Redesigning a minibinder against DinB

The target is the damage-inducible protein DinB from Metabacillus.

Target sequence: MNTKLISHFMSHRAVTLELLSIMRNDDPDFKPSESSMSTAKLAVHMATSMYKFTAVAKAGSPEPLMEKEDVSEPDPLKAVKLYTEKTVQLLESLTDDDLSREIDLTNVFGFKTTGASLVKMGIEHEVNHKGNLFVYARLLGHTELPLYVKKG

Starting binder, 92 residues: HSEEEEEEEEERRALEKRRGFYRVALRRLQEGGPGALALVLELIKLRLPPDSDPELARIIALAETDPAEARRQLAVYLRREGAYYEALLARQ

Folding the sequences together gives this model.
């Protein structure tokens, strides 16, 4: 049972979901600048990235990082909700061995690390992009925004 | 072992991991077939914060319209960044 790990992830993902809900009627192709990801692409990237980090921890191998995710859900908020469910189920399934074992990511990231460190990297990645997502919301004119973390 | 020594070792490990990623990404880009650019860009998005690096963000965006030029620019970027971290670690 990985209650603290799931709570930490959800303390950030809940904010991501709220921000996307706030922006649900905005143009999903909005970009802050020409080089930015669109809102829709950023949302899907956040969801699939956290899932992939967790999937590597579960698999004990880098192959999930190299697989293309075929996201069939066209609505970004619904896609993120789906991947949140999938990611929580994976997090619930991680054993102490899954979390403590070393995984060789030399040929994809240039280092080796543990399953636990990968999940932490996934959460850090979420936090970084969630910070960007606040800027998207502000540029789109939203002023009633959540705190950056949901304690729970 | 002091807290200061542990922090210094962690910082060195972080630099080594950054160097390692740039090396691997460049190798995959140079050795890869038709899907190499797309794979390397996905790995970059997972590992690096491209939104905070305007040059990297521009290269990623360029790949949507001119993948051959994006590939060339990405190779230069990865080589330069790898060399920077290599030099930084050599001063240790």
């Amino acid at each position: 049972m990985n209650t603290k790990l799931i709570s930490h992830f959800m303390s950030h993902r809940a904010v991501t979901l709220e921000l996307l809900s706030i922006m649900r009627n905005d143009d999903p192709d909005f970009k802050p600048s020409e080089s930015s990801m669109s809102t829709a692409k950023l949302a899907v990237h956040m969801a699939t990235s956290m899932y992939k980090f967790t999937a590597v921890a579960k698999a004990g191998s880098p192959e999930p990082l190299m697989e293309k995710e075929d996201v069939s859900e066209p609505d970004p908020l619904k896609a993120v909700k789906l991947y949140t469910e999938k990611t929580v189920q994976l997090l619930e399934s991680l054993t102490d061995d899954d979390l403590s074992r070393e995984i060789d990511l030399t040929n994809v990231f240039g280092f080796k690390t543990t399953g636990a460190s990968l999940v932490k990297m996934g959460i850090e990645h979420e936090v970084n992009h969630k910070g960007n997502l606040f800027v998207y919301a502000r540029l789109l004119g939203h002023t009633e925004l959540p705190l950056y973390v949901k304690k729970g | 072992h002091s807290e200061e020594e542990e922090e210094e070792e962690e910082e060195r490990r972080a630099l080594e991991k950054r160097r390692g990623f740039y090396r691997v990404a460049l190798r995959r880009l140079q050795e890869g077939g038709p899907g190499a650019l797309a794979l390397v860009l996905e790995l970059i998005k997972l590992r690096l914060p491209p939104d905070s690096d305007p040059e990297l963000a521009r290269i990623i965006a360029l790949a949507e319209t001119d993948p051959a030029e994006a590939r060339r620019q990405l190779a230069v970027y990865l080589r330069r960044e790898g060399a920077y971290y290599e030099a930084l670690l050599a001063r240790q």

Every structure and binding outcome here is a prediction from a computed model of the interface, not a measurement.

The first step is p.Leu43Lys/p.Arg58Tyr/p.Ala61Glu. Leu43, in the binder's second helix, packs against target Val108, while in the third helix Arg58 grazes target Ser35 and Ala61 rests on it. Does this improve predicted binding? No, it is a large regression, with no reliable placement on the target. Putting a charge against greasy Val108 may be costly, though any of the mutations could be responsible.

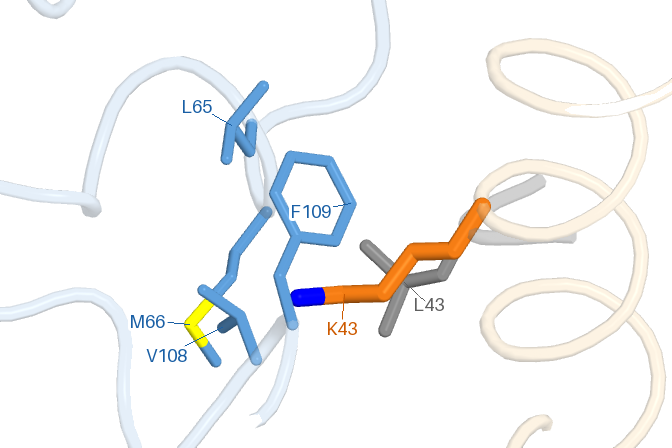
Here p.Leu43Lys is overlaid on the earlier pose near target Val108 and Phe109, with the old side chain gray, the new one orange and target residues blue. Only one of the repeated predictions is pictured each time, with dashes for its possible hydrogen bonds; the text counts only contacts that most of the models share.

Next comes p.Arg28Asn/p.Asp51Leu. Arg28, in the binder's first helix, touches target Met66 and hydrogen bonds to the Asn107 backbone; the binder's loop residue Asp51 hydrogen bonds to target Asn132. What is the expected effect? Binding is expected to diminish. Asn28 keeps the backbone bond but loses Met66, and Leu51 trades its bond for packing on target His129 and Asn132. Either loss could matter.

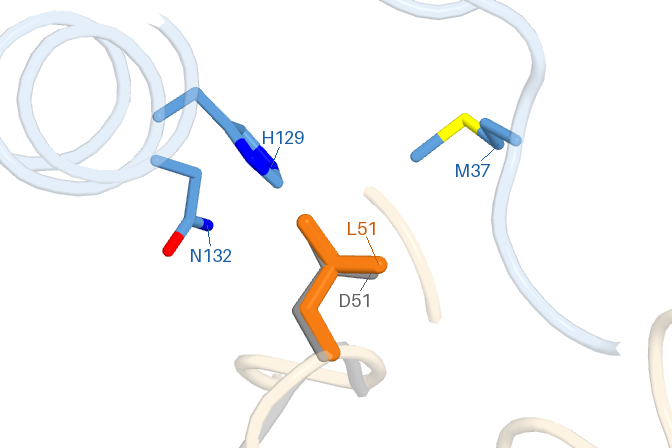
The p.Asp51Leu site is shown with target Met37, His129 and Asn132.

Take p.Arg28Ala/p.Arg47Gly/p.Glu64Leu. Besides Arg28, this replaces binder Arg47, which lies on target Phe109 and Phe111, and Glu64, which forms a salt bridge with Lys41. Is a colleague right to expect poorer binding? Yes, predicted binding is far poorer, and no convincing complex forms. Several contacts probably go at once, and glycine may loosen the second helix.

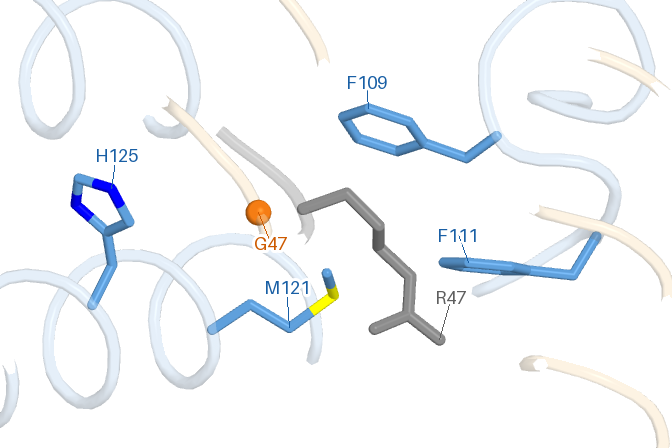
Overlaid on the earlier pose, p.Arg47Gly appears beside target Phe109, Phe111 and Met121.

Still on the starting binder, consider p.Lys17Arg/p.Arg47Met. Lys17, in the first helix, touches target Phe111, and Arg47 touches both phenylalanines. Is this an improvement? Yes, in the prediction, and it becomes the best design so far. Arg17 stays on Phe111, while Met47 keeps both rings and adds target Met121. Binder Val24 and Leu43 also gain contact with Phe109. A flexible, uncharged chain plausibly suits this greasy patch, although this step cannot divide the credit.

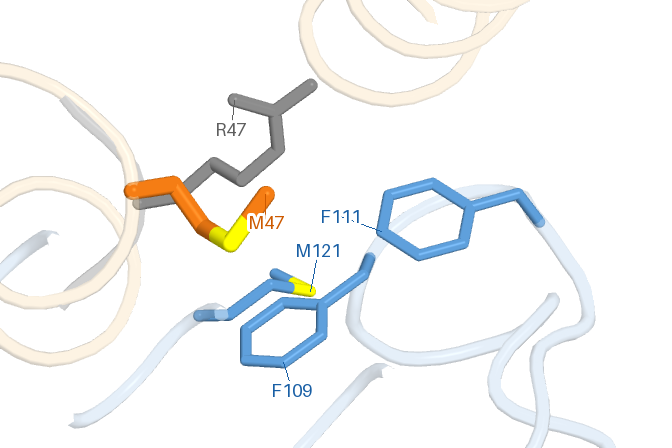
Target Phe109, Phe111 and Met121 surround p.Arg47Met.

Now try p.Arg17Leu/p.Gly20Tyr/p.Met47Leu, which alters both new residues and binder Gly20, barely within reach of target Phe109 and Gly110. What should happen to binding? It is expected to fall sharply, and the model finds no dependable pose. Tyrosine may crowd the target loop, or leucine may fit less well than the longer chains it replaces.

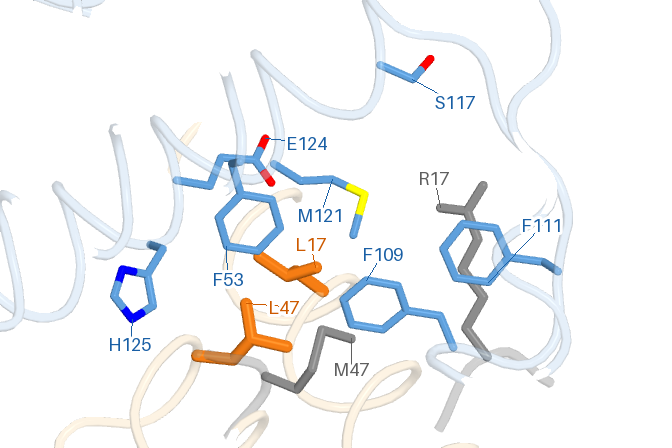
The p.Met47Leu and p.Arg17Leu sites are drawn with target Phe109, Phe111 and Met121.

In p.Arg28Lys/p.Pro49Asn/p.Ala61His, binder Arg28 starts out bonded to the target Asn107 backbone, loop residue Pro49 just brushes target Asn128, and Ala61 sits on target Ser35. Would a colleague be right to predict weaker binding? No, it is modelled as stronger, and all three mutations are carried forward. Lys28 and His61 keep the old contacts, while Asn49 hydrogen bonds to target Asn128, His129 and Asn132. Binder Ser52 gains a bond to Asn132, Asp51 switches to target Met37 and Tyr136, and the Glu64 salt bridge is lost. An amide, able to donate and accept hydrogen bonds, seems suited to this polar helix face, but it has not acted alone.

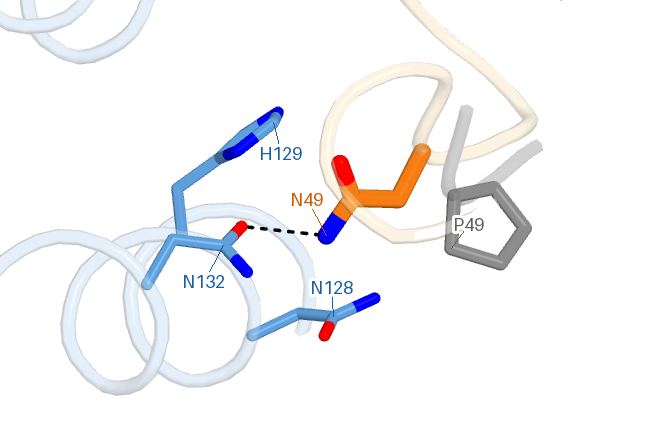
This view places p.Pro49Asn against target Asn128, His129 and Asn132.

The reversal p.Met47Arg replaces only the binder methionine lying on target Phe109, Phe111 and Met121. Does predicted binding improve? No, it regresses. Arginine keeps the rings but misses Met121, and binder Val24 and Leu43 leave Phe109. The Glu64 salt bridge returns without making up the difference. Methionine therefore earns its place, probably by completing a nonpolar cluster.

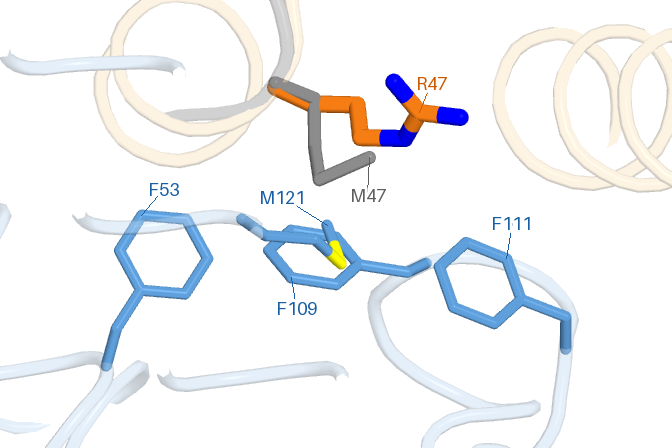
The p.Met47Arg site is shown among target Phe53, Phe109, Phe111 and Met121.

With Met47 retained, the next step is p.Lys28Pro/p.Ser52Ala/p.His61Phe. These binder residues contact target Asn107, Asn132 and Ser35, respectively. What effect is expected? Binding should diminish greatly, and the binder's position becomes uncertain. Neither proline nor alanine can supply the former side-chain hydrogen bonds, and proline may also distort the first helix.

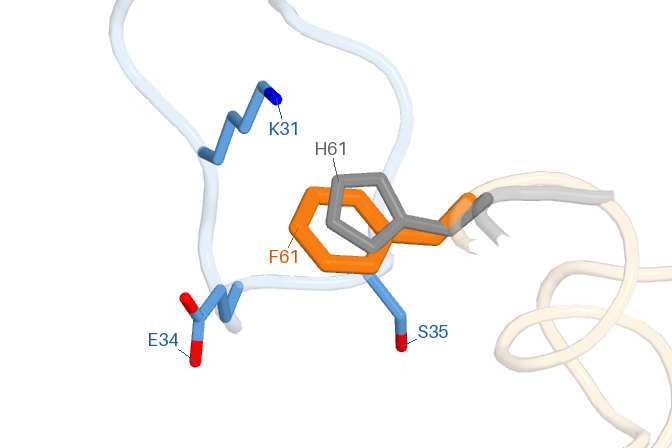
Target Lys31, Glu34 and Ser35 are drawn around p.His61Phe.

Consider p.Arg17Pro, at the binder residue resting on target Phe111. Is a colleague's suspicion of poorer binding borne out? Yes, the predicted loss is large. Pro17 still touches Phe111, but binder Val24 leaves target Phe109 and distant Asn49 loses its bond to target Asn132. Proline lacks the backbone NH that a helix uses, so it may disturb how the whole binder sits.

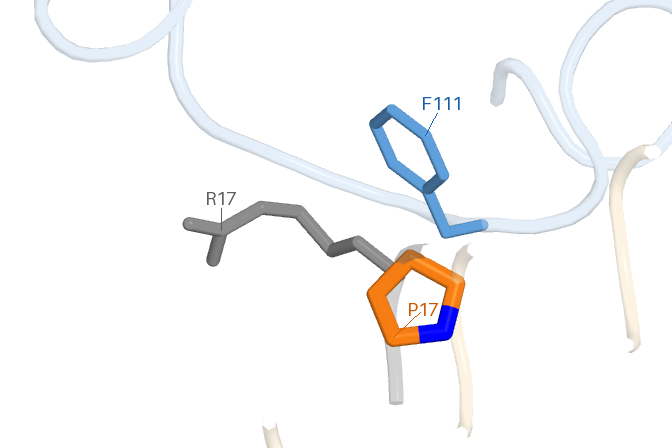
The p.Arg17Pro site appears next to target Phe111.

Then comes p.Leu43Ile/p.Ala57Lys/p.Arg58Met. Binder Leu43 packs on target Val108 and Phe109, Ala57 touches target Ser35, and Arg58 skims it. Is that an improvement? No, the model shows a large regression. Ile43 keeps both partners, Lys57 adds target Ser36, Met58 remains marginal, and binder Asp51 loses its bond to the target Met37 backbone. These modest shifts do not explain so large a drop.

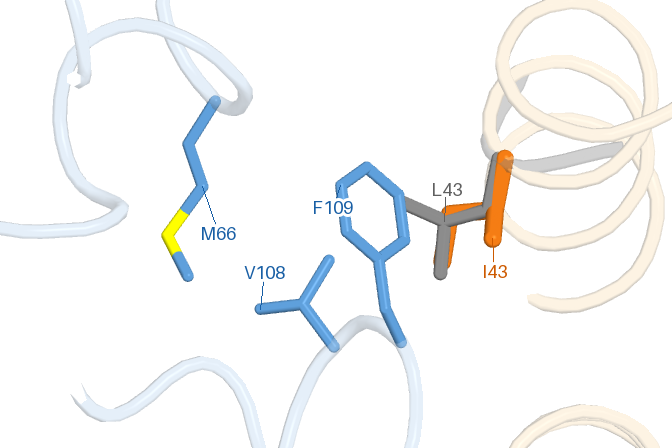
Here p.Leu43Ile is seen with target Met66, Val108 and Phe109.

The pair p.Phe21Leu/p.Leu43Phe exchanges two nonpolar binder residues. Phe21, in the first helix, packs on target Phe109 and shares a backbone hydrogen bond with it; Leu43 meets Val108 and Phe109. What do we expect of binding? A steep predicted decline, with no trustworthy docking. The pair stays just as greasy overall, which suggests that shape matters around Phe109.

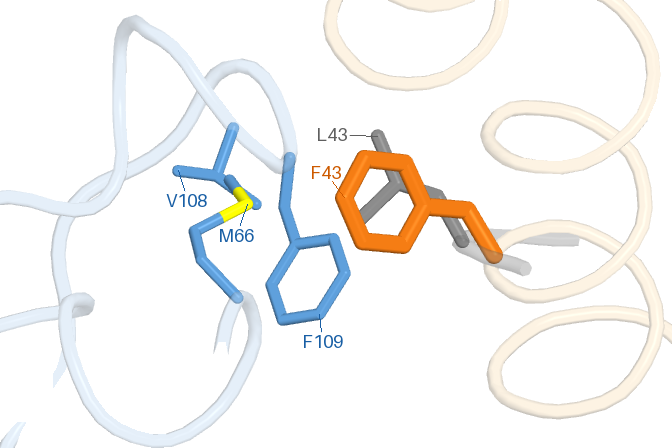
Target Met66, Val108 and Phe109 frame p.Leu43Phe.

Now p.Asp51Leu returns by itself. Binder Asp51 currently hydrogen bonds to target Tyr136 and the Met37 backbone. Is a colleague right that it should bind more poorly? No, predicted binding strengthens, giving a new best design so far. Leu51 packs on target Ser36, Leu42 and Asn132; binder Arg27 gains a bond to target Asn107, while Ser52 loses its bond to Asn132. Nonpolar packing may be worth more here than bonds that require stripping water from a charge. The earlier setback with Leu51 could reflect its partner mutation or the different background.

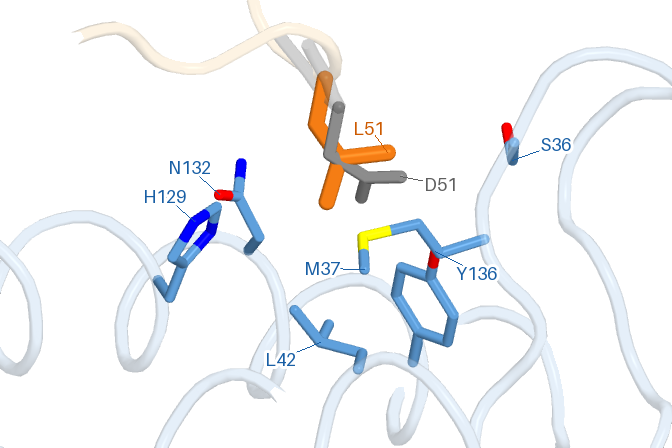
The p.Asp51Leu site is drawn with target Ser36, Met37, Leu42, Asn132 and Tyr136.

With Leu51 in place, p.Ala57Gly trims a binder residue that now scarcely reaches target Ser35. Does it improve the prediction? No, binding is neither better nor worse, so alanine stays. Glycine is equally peripheral, and the methyl group apparently contributes little.

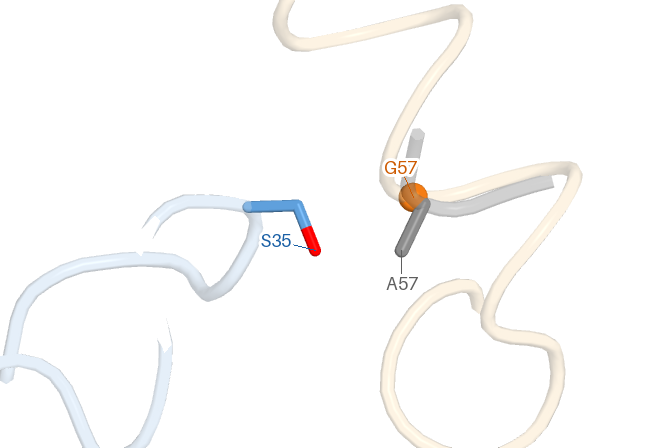
This close-up shows p.Ala57Gly near target Ser35.

Next, p.Gly20Ala/p.Leu39Phe enlarges binder Gly20, at the edge of target Phe109 and Gly110, and Leu39, which rests on target Met66 from the second helix. What is the expected effect? Essentially none, and neither mutation is kept. Ala20 packs on Gly110 and Phe39 adds target Val108, but the bonds from binder Phe21 to Phe109 and Arg27 to Asn107 disappear. Gains and losses may cancel.

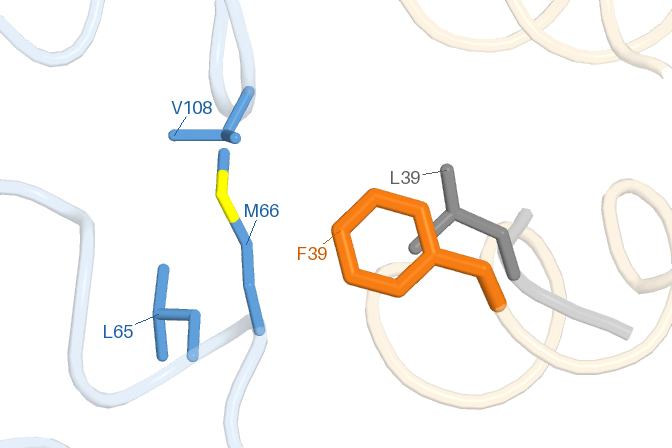
Target Leu65, Met66 and Val108 are shown with p.Leu39Phe.

In p.Val24His/p.Ala57Gly, the glycine accompanies a mutation of binder Val24, which lies against target Asn107, Phe109 and Gly110. Would a colleague be right to expect weaker binding? No, predicted binding is comparable, and the best design so far stands. His24 hydrogen bonds to the target backbone at Thr106, Asn107 and Val108, while binder Arg27 and Lys28 lose their bonds to Asn107. Histidine seems to replace existing ties to this loop without strengthening the hold.

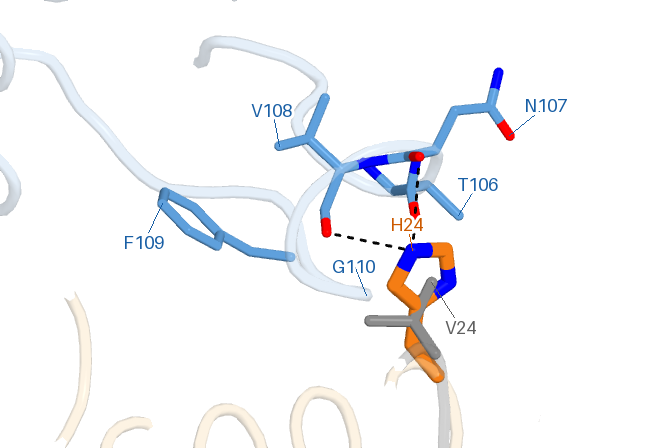
Here p.Val24His faces the target loop from Thr106 to Gly110.

Take p.Phe21Tyr/p.Leu43Val/p.Asn49Met. Binder Phe21 and Leu43 both touch target Phe109, and Asn49 bonds to target Asn128 and Asn132. Is predicted binding improved? No, it regresses badly, and no credible pose emerges. Methionine cannot reproduce the amide's bonds, and the fit around Phe109 may suffer too.

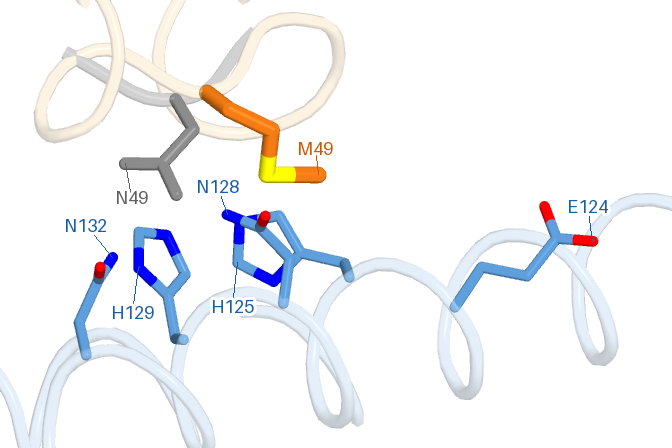
The p.Asn49Met site is shown beside target His125, Asn128, His129 and Asn132.

On its own, p.Asn49Gly removes the binder side chain that makes those bonds and packs on target His129. What should follow? Binding is expected to diminish greatly. Gly49 hardly reaches Asn128, and a new bond from binder Ser52 to that residue does not compensate. This isolates Asn49 as important, probably as a polar anchor, though glycine may also make the loop too flexible.

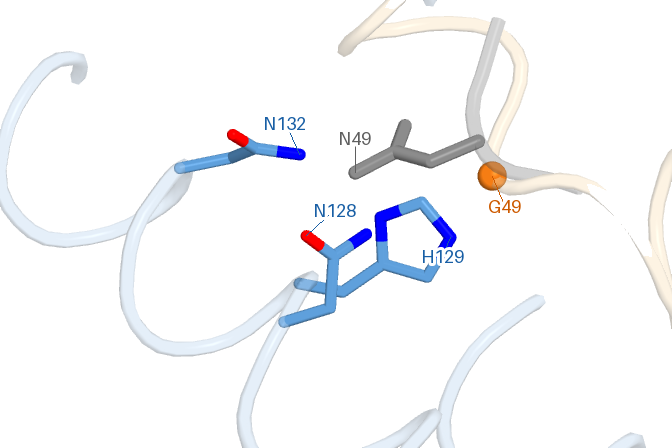
Target Asn128, His129 and Asn132 are drawn alongside p.Asn49Gly.

Consider p.Phe21Lys/p.Leu43Ser, again at two binder residues packed on target Phe109. Is a colleague right to anticipate poorer binding? Yes, it is predicted to be far poorer, with no well-supported complex. A charged chain and a small polar one probably leave the ring without its nonpolar cover.

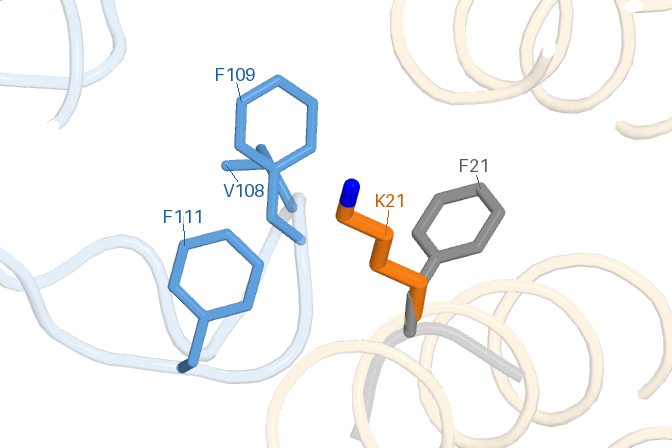
Laid onto the earlier pose, p.Phe21Lys is shown with target Val108, Phe109 and Phe111.

The best design overall carries p.Lys17Arg/p.Arg28Lys/p.Arg47Met/p.Pro49Asn/p.Asp51Leu/p.Ala61His. It is predicted to bind far better than the start, through a confidently modelled interface.

Final binder: HSEEEEEEEEERRALERRRGFYRVALRKLQEGGPGALALVLELIKLMLNPLSDPELARIIHLAETDPAEARRQLAVYLRREGAYYEALLARQ

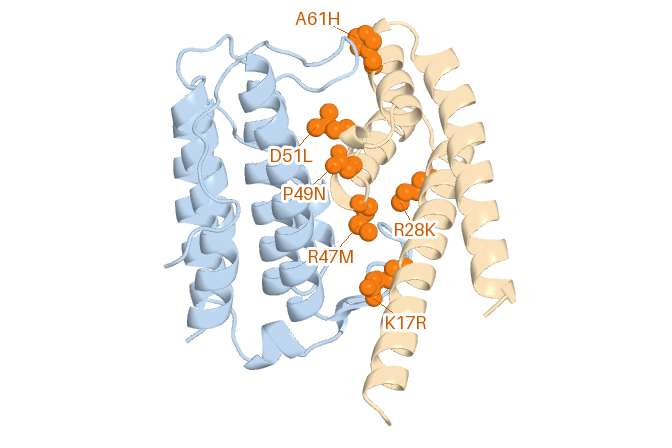
The final complex shows the target in pale blue and the binder in pale orange, with side chains that differ from the start as orange spheres.

So what does DinB want from a binder? The predictions favor nonpolar cover for target Phe109 and Phe111, supplied by binder Phe21, Val24, Leu43, Leu46 and Met47, with the long Arg17 reaching Phe111 and Met121. At binder position 47, methionine is preferred to arginine. In the binder's loop, they favor a hydrogen-bonding amide at 49, facing target Asn128 and Asn132, and leucine at 51, against target Leu42. Binder Arg27 and Lys28 hold target Asn107, and the backbone of binder Lys45 bonds to target His45 and His125, although their separate contributions are untested.

The predictions argue against proline in the first helix, glycine at binder position 49 and disturbing Phe21 or Leu43, though those two were only ever changed alongside other mutations. Extra contacts at binder positions 20, 24 and 39 bring no predicted gain, apparently because they come at the expense of existing hydrogen bonds.